# Side-chain swaps in a minibinder against a C40 family peptidase

The target was a C40 family peptidase from *Mesorhizobium*.

Target sequence: MSAAEFVAAARGFLDVSWVHQGRTERGVDCVGLIVLAMRATGIDAPLAADYGRLQDYRQARRYLEQFCDRVGAPEIGDIVLFKTTQTLHMAIVTEVDELRPKRVIQALGPGSKVVEIGLHFPPLMLWRPKWPS

Starting binder sequence: SKKEKELEKELKKYEKKYAAKKAEYDVKLAEYKAEKAKVKARGSVNAEDEKIFEAAKKALRELYEILDKILDIQADLQDLLQ

Predicted starting complex, target first:
């Protein structure tokens, strides 16, 4: 079970509509994407404690540390936490270059969908799922 | 407030630490990139290459640790304003 399987599962959600608190194959938010893709790998990621949107980094840290280790250098399959204007986002790293996440799979937000795109915002945190051996 | 000014002082302290560690990381990153080019030209990775790669990763990890402190202080300031 590996990072490659997590990324493959996440790619299965490409073009799925963004739905607030969405936790099904028909609609996801950023936490829903992670939960469902993680379940496909056999890791039982917890449902988010709040109402499906992480409002600050402390909530995101508390959520991610339940099934991830904090890491310093990115690898494919890591979860990256970053901030756009004032909104906190989580995405799944699919490409790394020069010790930076280059591309990610992300549930973009209201009116949009799950996409695989270039990451143009600096990472705040990098988290590695605790892959079973 | 007094607590707010205390947190702002602490924030500036860690911002200074961040800048210093960023400068160290930038040097290590440049060494990382140069060594990756040598590996590509040589076609193999040796133990000295691995030490250079790990040094850059270690510096990056340390930089994120300082960022965590900054984020904690910023969150505490935000709590005071609510």
């Amino acid at each position: 079970m590996s990072a490659a399987e997590f990324v493959a599962a996440a790619r299965g959600f490409l073009d799925v509509s963004w739905v607030h608190q969405g936790r099904t194959e028909r609609g996801v938010d950023c936490v829903g994407l992670i939960v469902l893709a993680m379940r496909a790998t056999g890791i039982d990621a917890p449902l988010a404690a709040d109402y499906g949107r992480l409002q600050d980094y402390r909530q995101a840290r508390r959520y991610l540390e339940q099934f991830c280790d904090r890491v310093g250098a990115p690898e494919i399959g890591d979860i990256v936490l970053f901030k756009t204007t004032q909104t906190l986002h989580m995405a799944i790293v699919t490409e790394v270059d020069e010790l930076r996440p280059k591309r990610v799979i992300q549930a973009l937000g209201p009116g949009s969908k799950v996409v695989e795109i270039g990451l143009h915002f600096p990472p705040l945190m990098l988290w590695r799922p605790k892959w079973p051996s | 407030s007094k607590k707010e000014k205390e947190l702002e002082k602490e924030l500036k302290k860690y911002e200074k630490k961040y800048a210093a560690k960023k400068a160290e990381y930038d040097v290590k990153l440049a060494e990382y990139k140069a060594e990756k080019a040598k590996v590509k030209a040589r076609g193999s990775v040796n133990a000295e290459d691995e030490k250079i790669f790990e040094a850059a990763k270690k510096a990056l990890r340390e930089l994120y640790e300082i960022l965590d402190k900054i984020l904690d202080i910023q969150a505490d300031l935000q709590d005071l304003l609510q």

All structures were computer models, and all binding outcomes were predicted from them rather than measured.

## 1. Lys33 to Leu

The Lys33 to Leu variant of the binder was predicted to lose much of its affinity. Lys33, in the first helix, had rested against target Glu98 and formed a salt bridge with it. Leucine could not pair with that carboxylate, and the binder was no longer placed reliably. The lost charge may have contributed in this setting. The starting design remained the parent sequence.

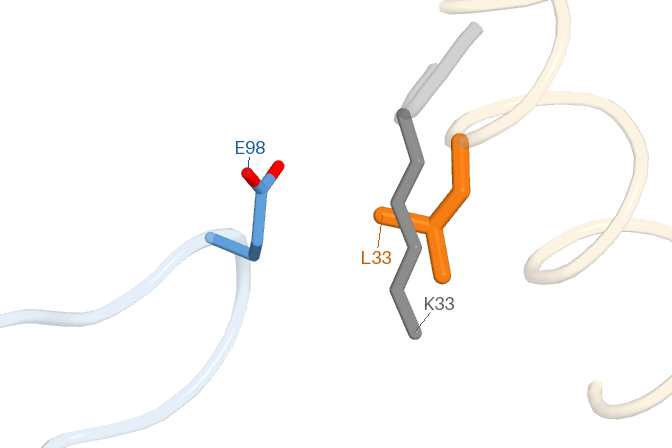
Lys33 to Leu beside target Glu98, with the old side chain in gray, the new one in orange and the target in blue. Dashes in these pictures mark polar contacts in a single prediction; the description keeps to bonds found in a majority of the models.

## 2. Tyr25 to Leu, Tyr32 to Asn and Asp79 to Tyr

Taken together, Tyr25 to Leu, Tyr32 to Asn and Asp79 to Tyr appeared to disfavor modeled binding and were discarded. Binder Tyr32 had lain against target Leu99, whereas the smaller, polar asparagine only grazed target Glu98. Position 25 lost its faint contact with that loop, and position 79 its salt bridge to target Arg58. The bridge from binder Lys33 also disappeared, leaving several possible causes.

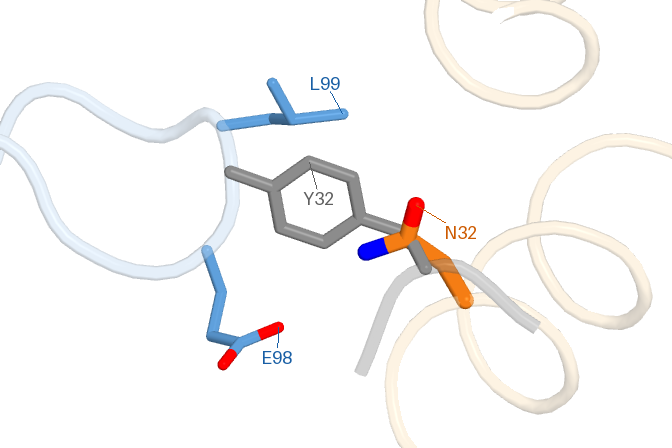
Tyr32 to Asn near target Glu98 and Leu99.

## 3. Asp68 to Leu

Within the binder, the Asp68 to Leu swap sharply decreased predicted affinity and was rejected. Asp68, in the second helix, had formed a salt bridge with target Arg70. With leucine, no dependable complex emerged, suggesting that this basic part of the target needed an acidic partner.

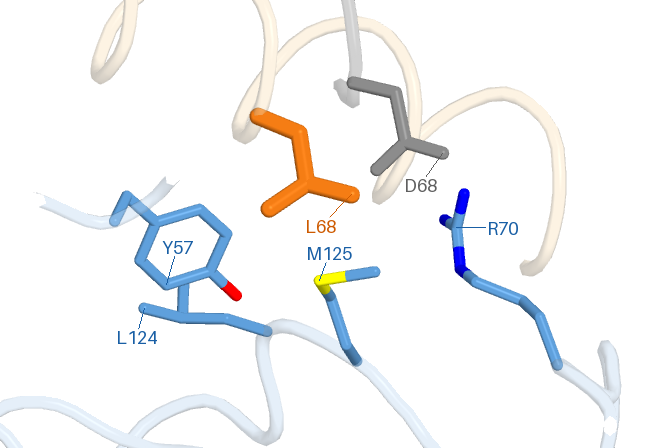
Asp68 to Leu among target Tyr57, Arg70, Leu124 and Met125.

## 4. Asp76 to Asn and Asp79 to Ser

Much weaker binding was computed for Asp76 to Asn with Asp79 to Ser, so the parent sequence stood. Both aspartates, near the end of the second helix, had paired with target Arg58. Their replacements were polar but neutral, and the binder's placement became uncertain. Negative charge near Arg58 probably mattered, although the trial did not separate the two positions.

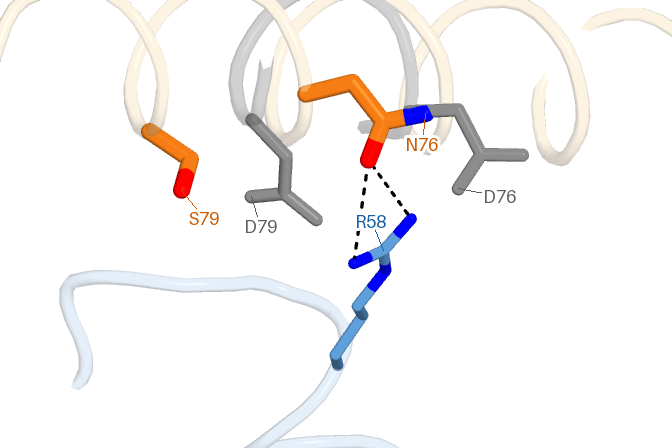
Asp76 to Asn and Asp79 to Ser beside target Arg58.

## 5. Asp68 to Phe and Ala75 to Tyr

The predicted effect of Asp68 to Phe with Ala75 to Tyr was strongly negative, and neither was kept. The first swap removed the bridge to target Arg70, while the second put a large ring where a methyl group had met target Arg58. No convincing binding mode remained. The result agreed with a need for acid at position 68, but the tyrosine may also have contributed.

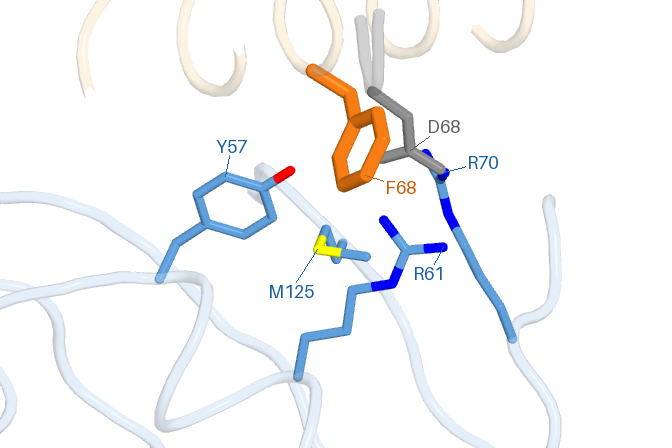
Asp68 to Phe among target Tyr57, Arg61, Arg70 and Met125.

## 6. Ala75 to Phe

Once Ala75 to Phe was introduced, the modeled interaction weakened, and alanine was retained. The ring reached target Asp56 and Tyr57 as well as Arg58, and binder Asp68 gained a bridge to target Arg61. These added contacts did not explain the decline. A bulky nonpolar group may have been poorly suited to such charged surroundings.

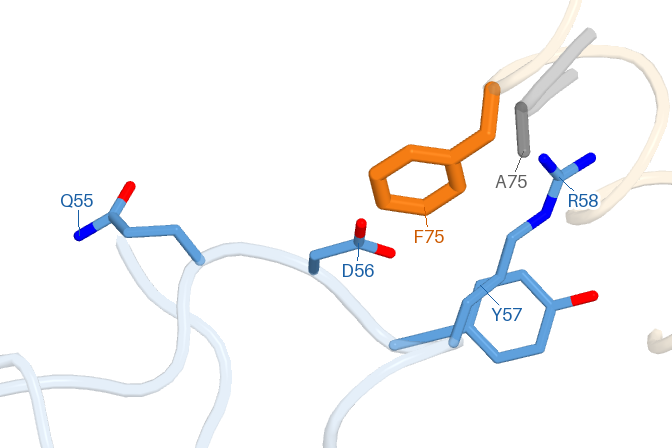
Ala75 to Phe beside target Gln55, Asp56, Tyr57 and Arg58.

## 7. Asp68 to Glu

The Asp68 to Glu variant gained greatly in predicted affinity and became the parent sequence. Aspartate had bridged only to target Arg70, whereas glutamate paired with both Arg61 and Arg70 of the target and lay against its Met125. Binder Tyr64 also gained a backbone hydrogen bond with Arg70. The extra methylene presumably let the same charge reach both arginines.

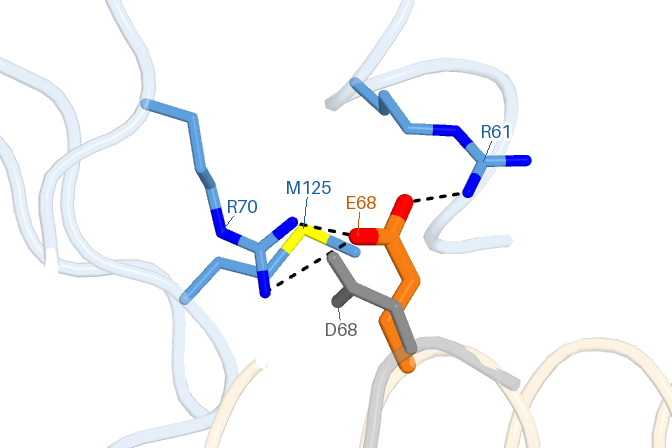
Asp68 to Glu with target Arg61, Arg70 and Met125.

## 8. Gln78 to Arg

Taken on its own, Gln78 to Arg appeared neutral for predicted binding and was not adopted. Neither side chain made lasting contact with the target from this site late in the second helix, which probably explained why the added charge mattered so little.

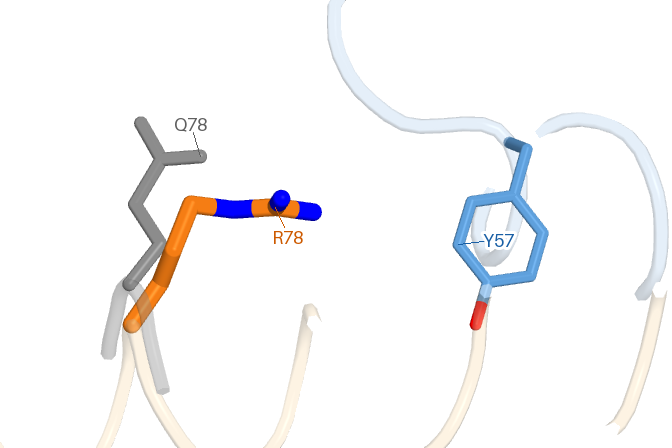
Gln78 to Arg, shown with target Tyr57.

## 9. Lys33 to Ile, Asp72 to Phe and Ala75 to Asp

Within the binder, Lys33 to Ile, Asp72 to Phe and Ala75 to Asp jointly increased predicted affinity, and all three entered the parent sequence. Asp72 had hydrogen-bonded to target Tyr57 and bridged to target Arg61. Phenylalanine instead spread across the target's Tyr57, Arg58, Arg61 and Met125. Where Ala75 had made only glancing contact, aspartate hydrogen-bonded to the backbone of Tyr57 and Arg58, despite the like charge of target Asp56 nearby.

Ile33 still touched target Glu98 without a salt bridge, so the charge lost in the first trial was dispensable here. Aromatic packing and backbone bonding plausibly outweighed the lost bridges, but no single swap could be credited.

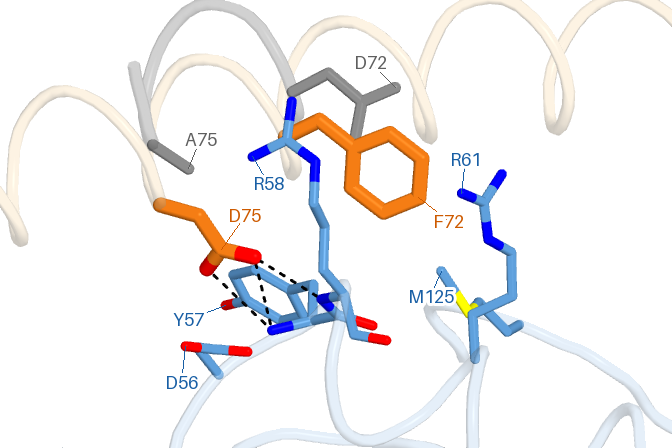
Asp72 to Phe and Ala75 to Asp with target Asp56, Tyr57, Arg58, Arg61 and Met125.

## 10. Glu68 to Gln, Gln74 to Lys and Asp75 to Gln

Far weaker binding was computed for Glu68 to Gln, Gln74 to Lys and Asp75 to Gln, and the set was dropped. The binder lost the charge that had paired with target Arg61 and Arg70, along with the short carboxylate that had held the target backbone. Gln74 had only brushed target Tyr57. The variant could not be positioned with confidence, most plausibly because of the missing acids.

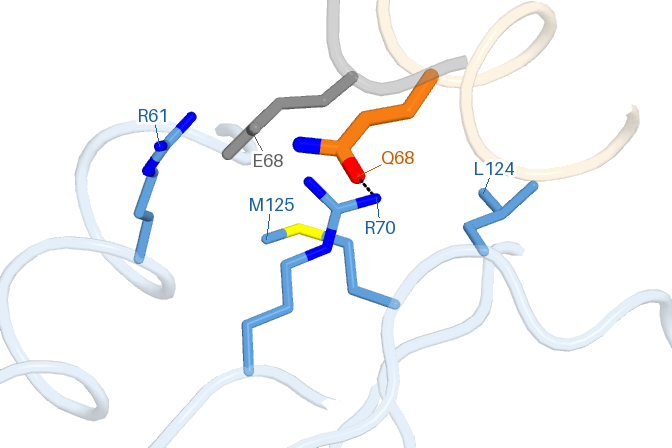
Glu68 to Gln near target Arg61, Arg70, Leu124 and Met125.

## 11. Arg61 to Gly and Gln78 to Arg

The effect of binder Arg61 to Gly with Gln78 to Arg on predicted binding was positive, and both joined the parent sequence. Glycine gave up most of the arginine's contact with target Gly72. Position 78, previously unengaged, now hydrogen-bonded to the backbone of target Gln55 and bridged to target Asp56, although it approached the target's positive Lys83. Binder Glu68 also gained a hydrogen bond to target Tyr57.

Because Gln78 to Arg had been neutral in trial 8, any benefit from it seemed to depend on Gly61 or on the swaps adopted in between.

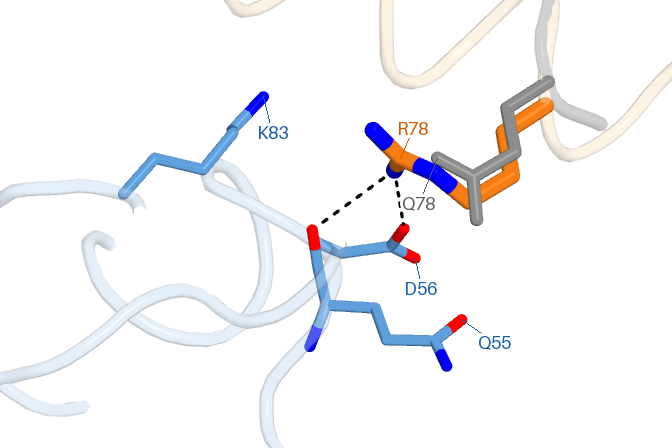
Gln78 to Arg with target Gln55, Asp56 and Lys83.

## 12. Tyr32 to Gly, Leu71 to Phe and Arg78 to Lys

Once Tyr32 to Gly, Leu71 to Phe and Arg78 to Lys were introduced, the predicted interaction weakened, leaving the parent sequence unchanged. Glycine abandoned target Leu99. Phe71 kept the contact with target Tyr57 but exchanged target Leu124 for Lys83, while Lys78 kept the bond to target Gln55 but not the bridge to Asp56. The whole binder shifted, which further obscured each swap's share.

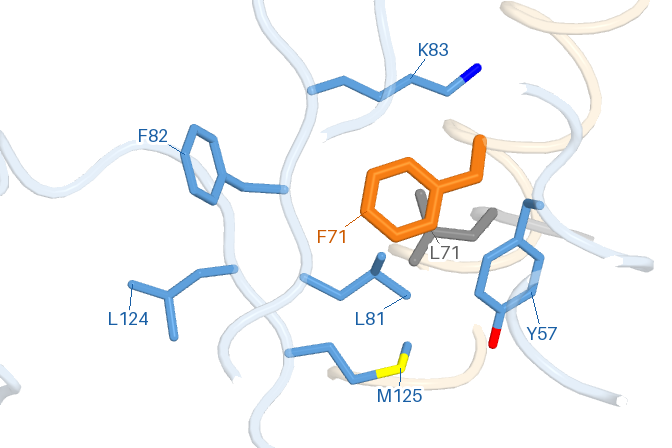
Leu71 to Phe among target Tyr57, Lys83, Leu124 and neighboring residues.

## 13. Glu65 to Asp and Arg78 to Lys

The variant with Glu65 to Asp and Arg78 to Lys roughly kept its predicted affinity and was not carried forward. Asp65 formed a salt bridge with target Arg70, which glutamate had scarcely touched. Lys78 again held the backbone of target Gln55 without bridging to Asp56. The gain and loss may have canceled, or both may have been minor.

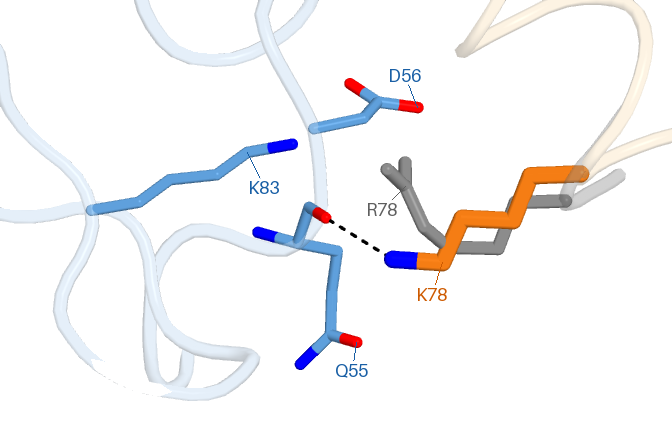
Arg78 to Lys near target Gln55, Asp56 and Lys83.

## 14. Leu29 to Ile and Leu71 to Trp

As a pair, Leu29 to Ile and Leu71 to Trp appeared to disfavor computed binding and were set aside. Ile29 preserved the contact with target Leu99. Tryptophan extended beyond target Tyr57 and Leu124 to Leu81, Phe82, Lys83, Leu88 and Met125, but binder Lys57, Tyr64 and Glu68 each lost some packing. As in trial 12, a larger ring at position 71 may have disturbed the fit elsewhere, though neither trial isolated it.

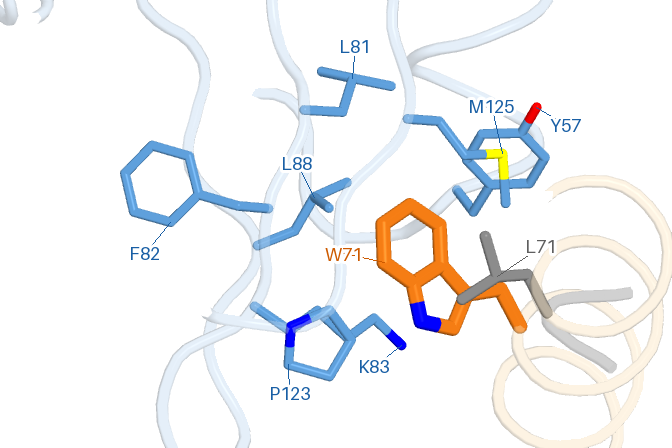
Leu71 to Trp among target Tyr57, Leu81, Phe82, Lys83, Leu88, Pro123 and Met125.

## 15. Leu29 to Val and Phe72 to Gln

Within the binder, Leu29 to Val with Phe72 to Gln greatly decreased predicted affinity, and both were rejected. Valine shortened the side chain facing target Leu99, and glutamine removed the ring that had covered target Tyr57, Arg58 and Arg61. The model yielded no trustworthy arrangement. Glutamine offered neither the flat surface of phenylalanine nor the charge of the original aspartate, a possible cause alongside the change at position 29.

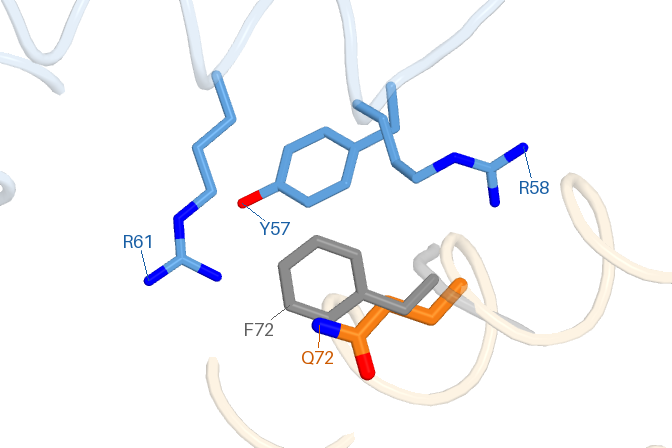
Phe72 to Gln beside target Tyr57, Arg58 and Arg61.

## 16. Leu29 to Phe and Leu60 to Val

Much weaker binding was computed for Leu29 to Phe with Leu60 to Val, and the parent sequence was retained. Phe29 touched target Glu98 in addition to Leu99, and Val60 settled against target Ala73, in a loop that leucine had only skimmed. Farther away, binder Arg78 lost its bridge to target Asp56. That loss had been tolerated in trial 13, so the contacts did not readily explain so large a decline.

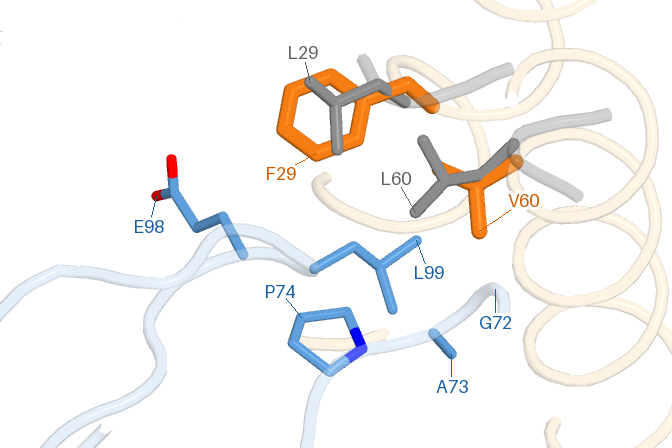
Leu60 to Val and Leu29 to Phe with target Gly72, Ala73, Pro74, Glu98 and Leu99.

## The resulting design and the target's preferences

The best design came from trial 11 and was predicted to bind far better than the start, with a confidently modeled interface. It carried Lys33 to Ile, Arg61 to Gly, Asp68 to Glu, Asp72 to Phe, Ala75 to Asp and Gln78 to Arg.

Final binder sequence: SKKEKELEKELKKYEKKYAAKKAEYDVKLAEYIAEKAKVKARGSVNAEDEKIFEAAKKALGELYEILEKILFIQDDLRDLLQ

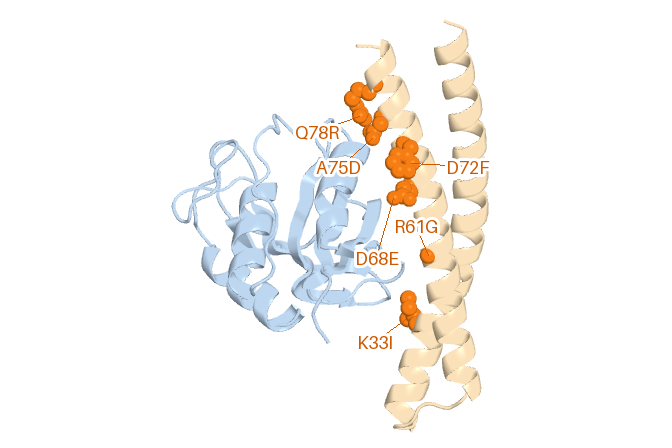
The final complex, with the target in pale blue, the binder in pale orange and side chains that differ from the start as orange spheres.

The predictions most clearly favored glutamate at binder position 68, long enough to pair with target Arg61 and Arg70. On the less direct evidence of combined swaps, they favored phenylalanine at 72, aspartate at 75 against the backbone of target Tyr57 and Arg58, and an acid such as Asp76 facing the Arg58 side chain. Arginine at 78, adopted alongside glycine at 61, reached target Gln55 and Asp56.

Nonpolar contacts completed the interface. Binder Tyr64, Leu67 and Leu71 gathered around target Leu124, while binder Leu29, Tyr32 and Lys57 covered target Leu99. The predictions argued against neutralizing the acids at 68, 75 and 76, placing large rings at 71 or 75, or shrinking Tyr32, although most of these changes were tested only in combination. Matching charge and reach generally served this target better in the models than adding bulk.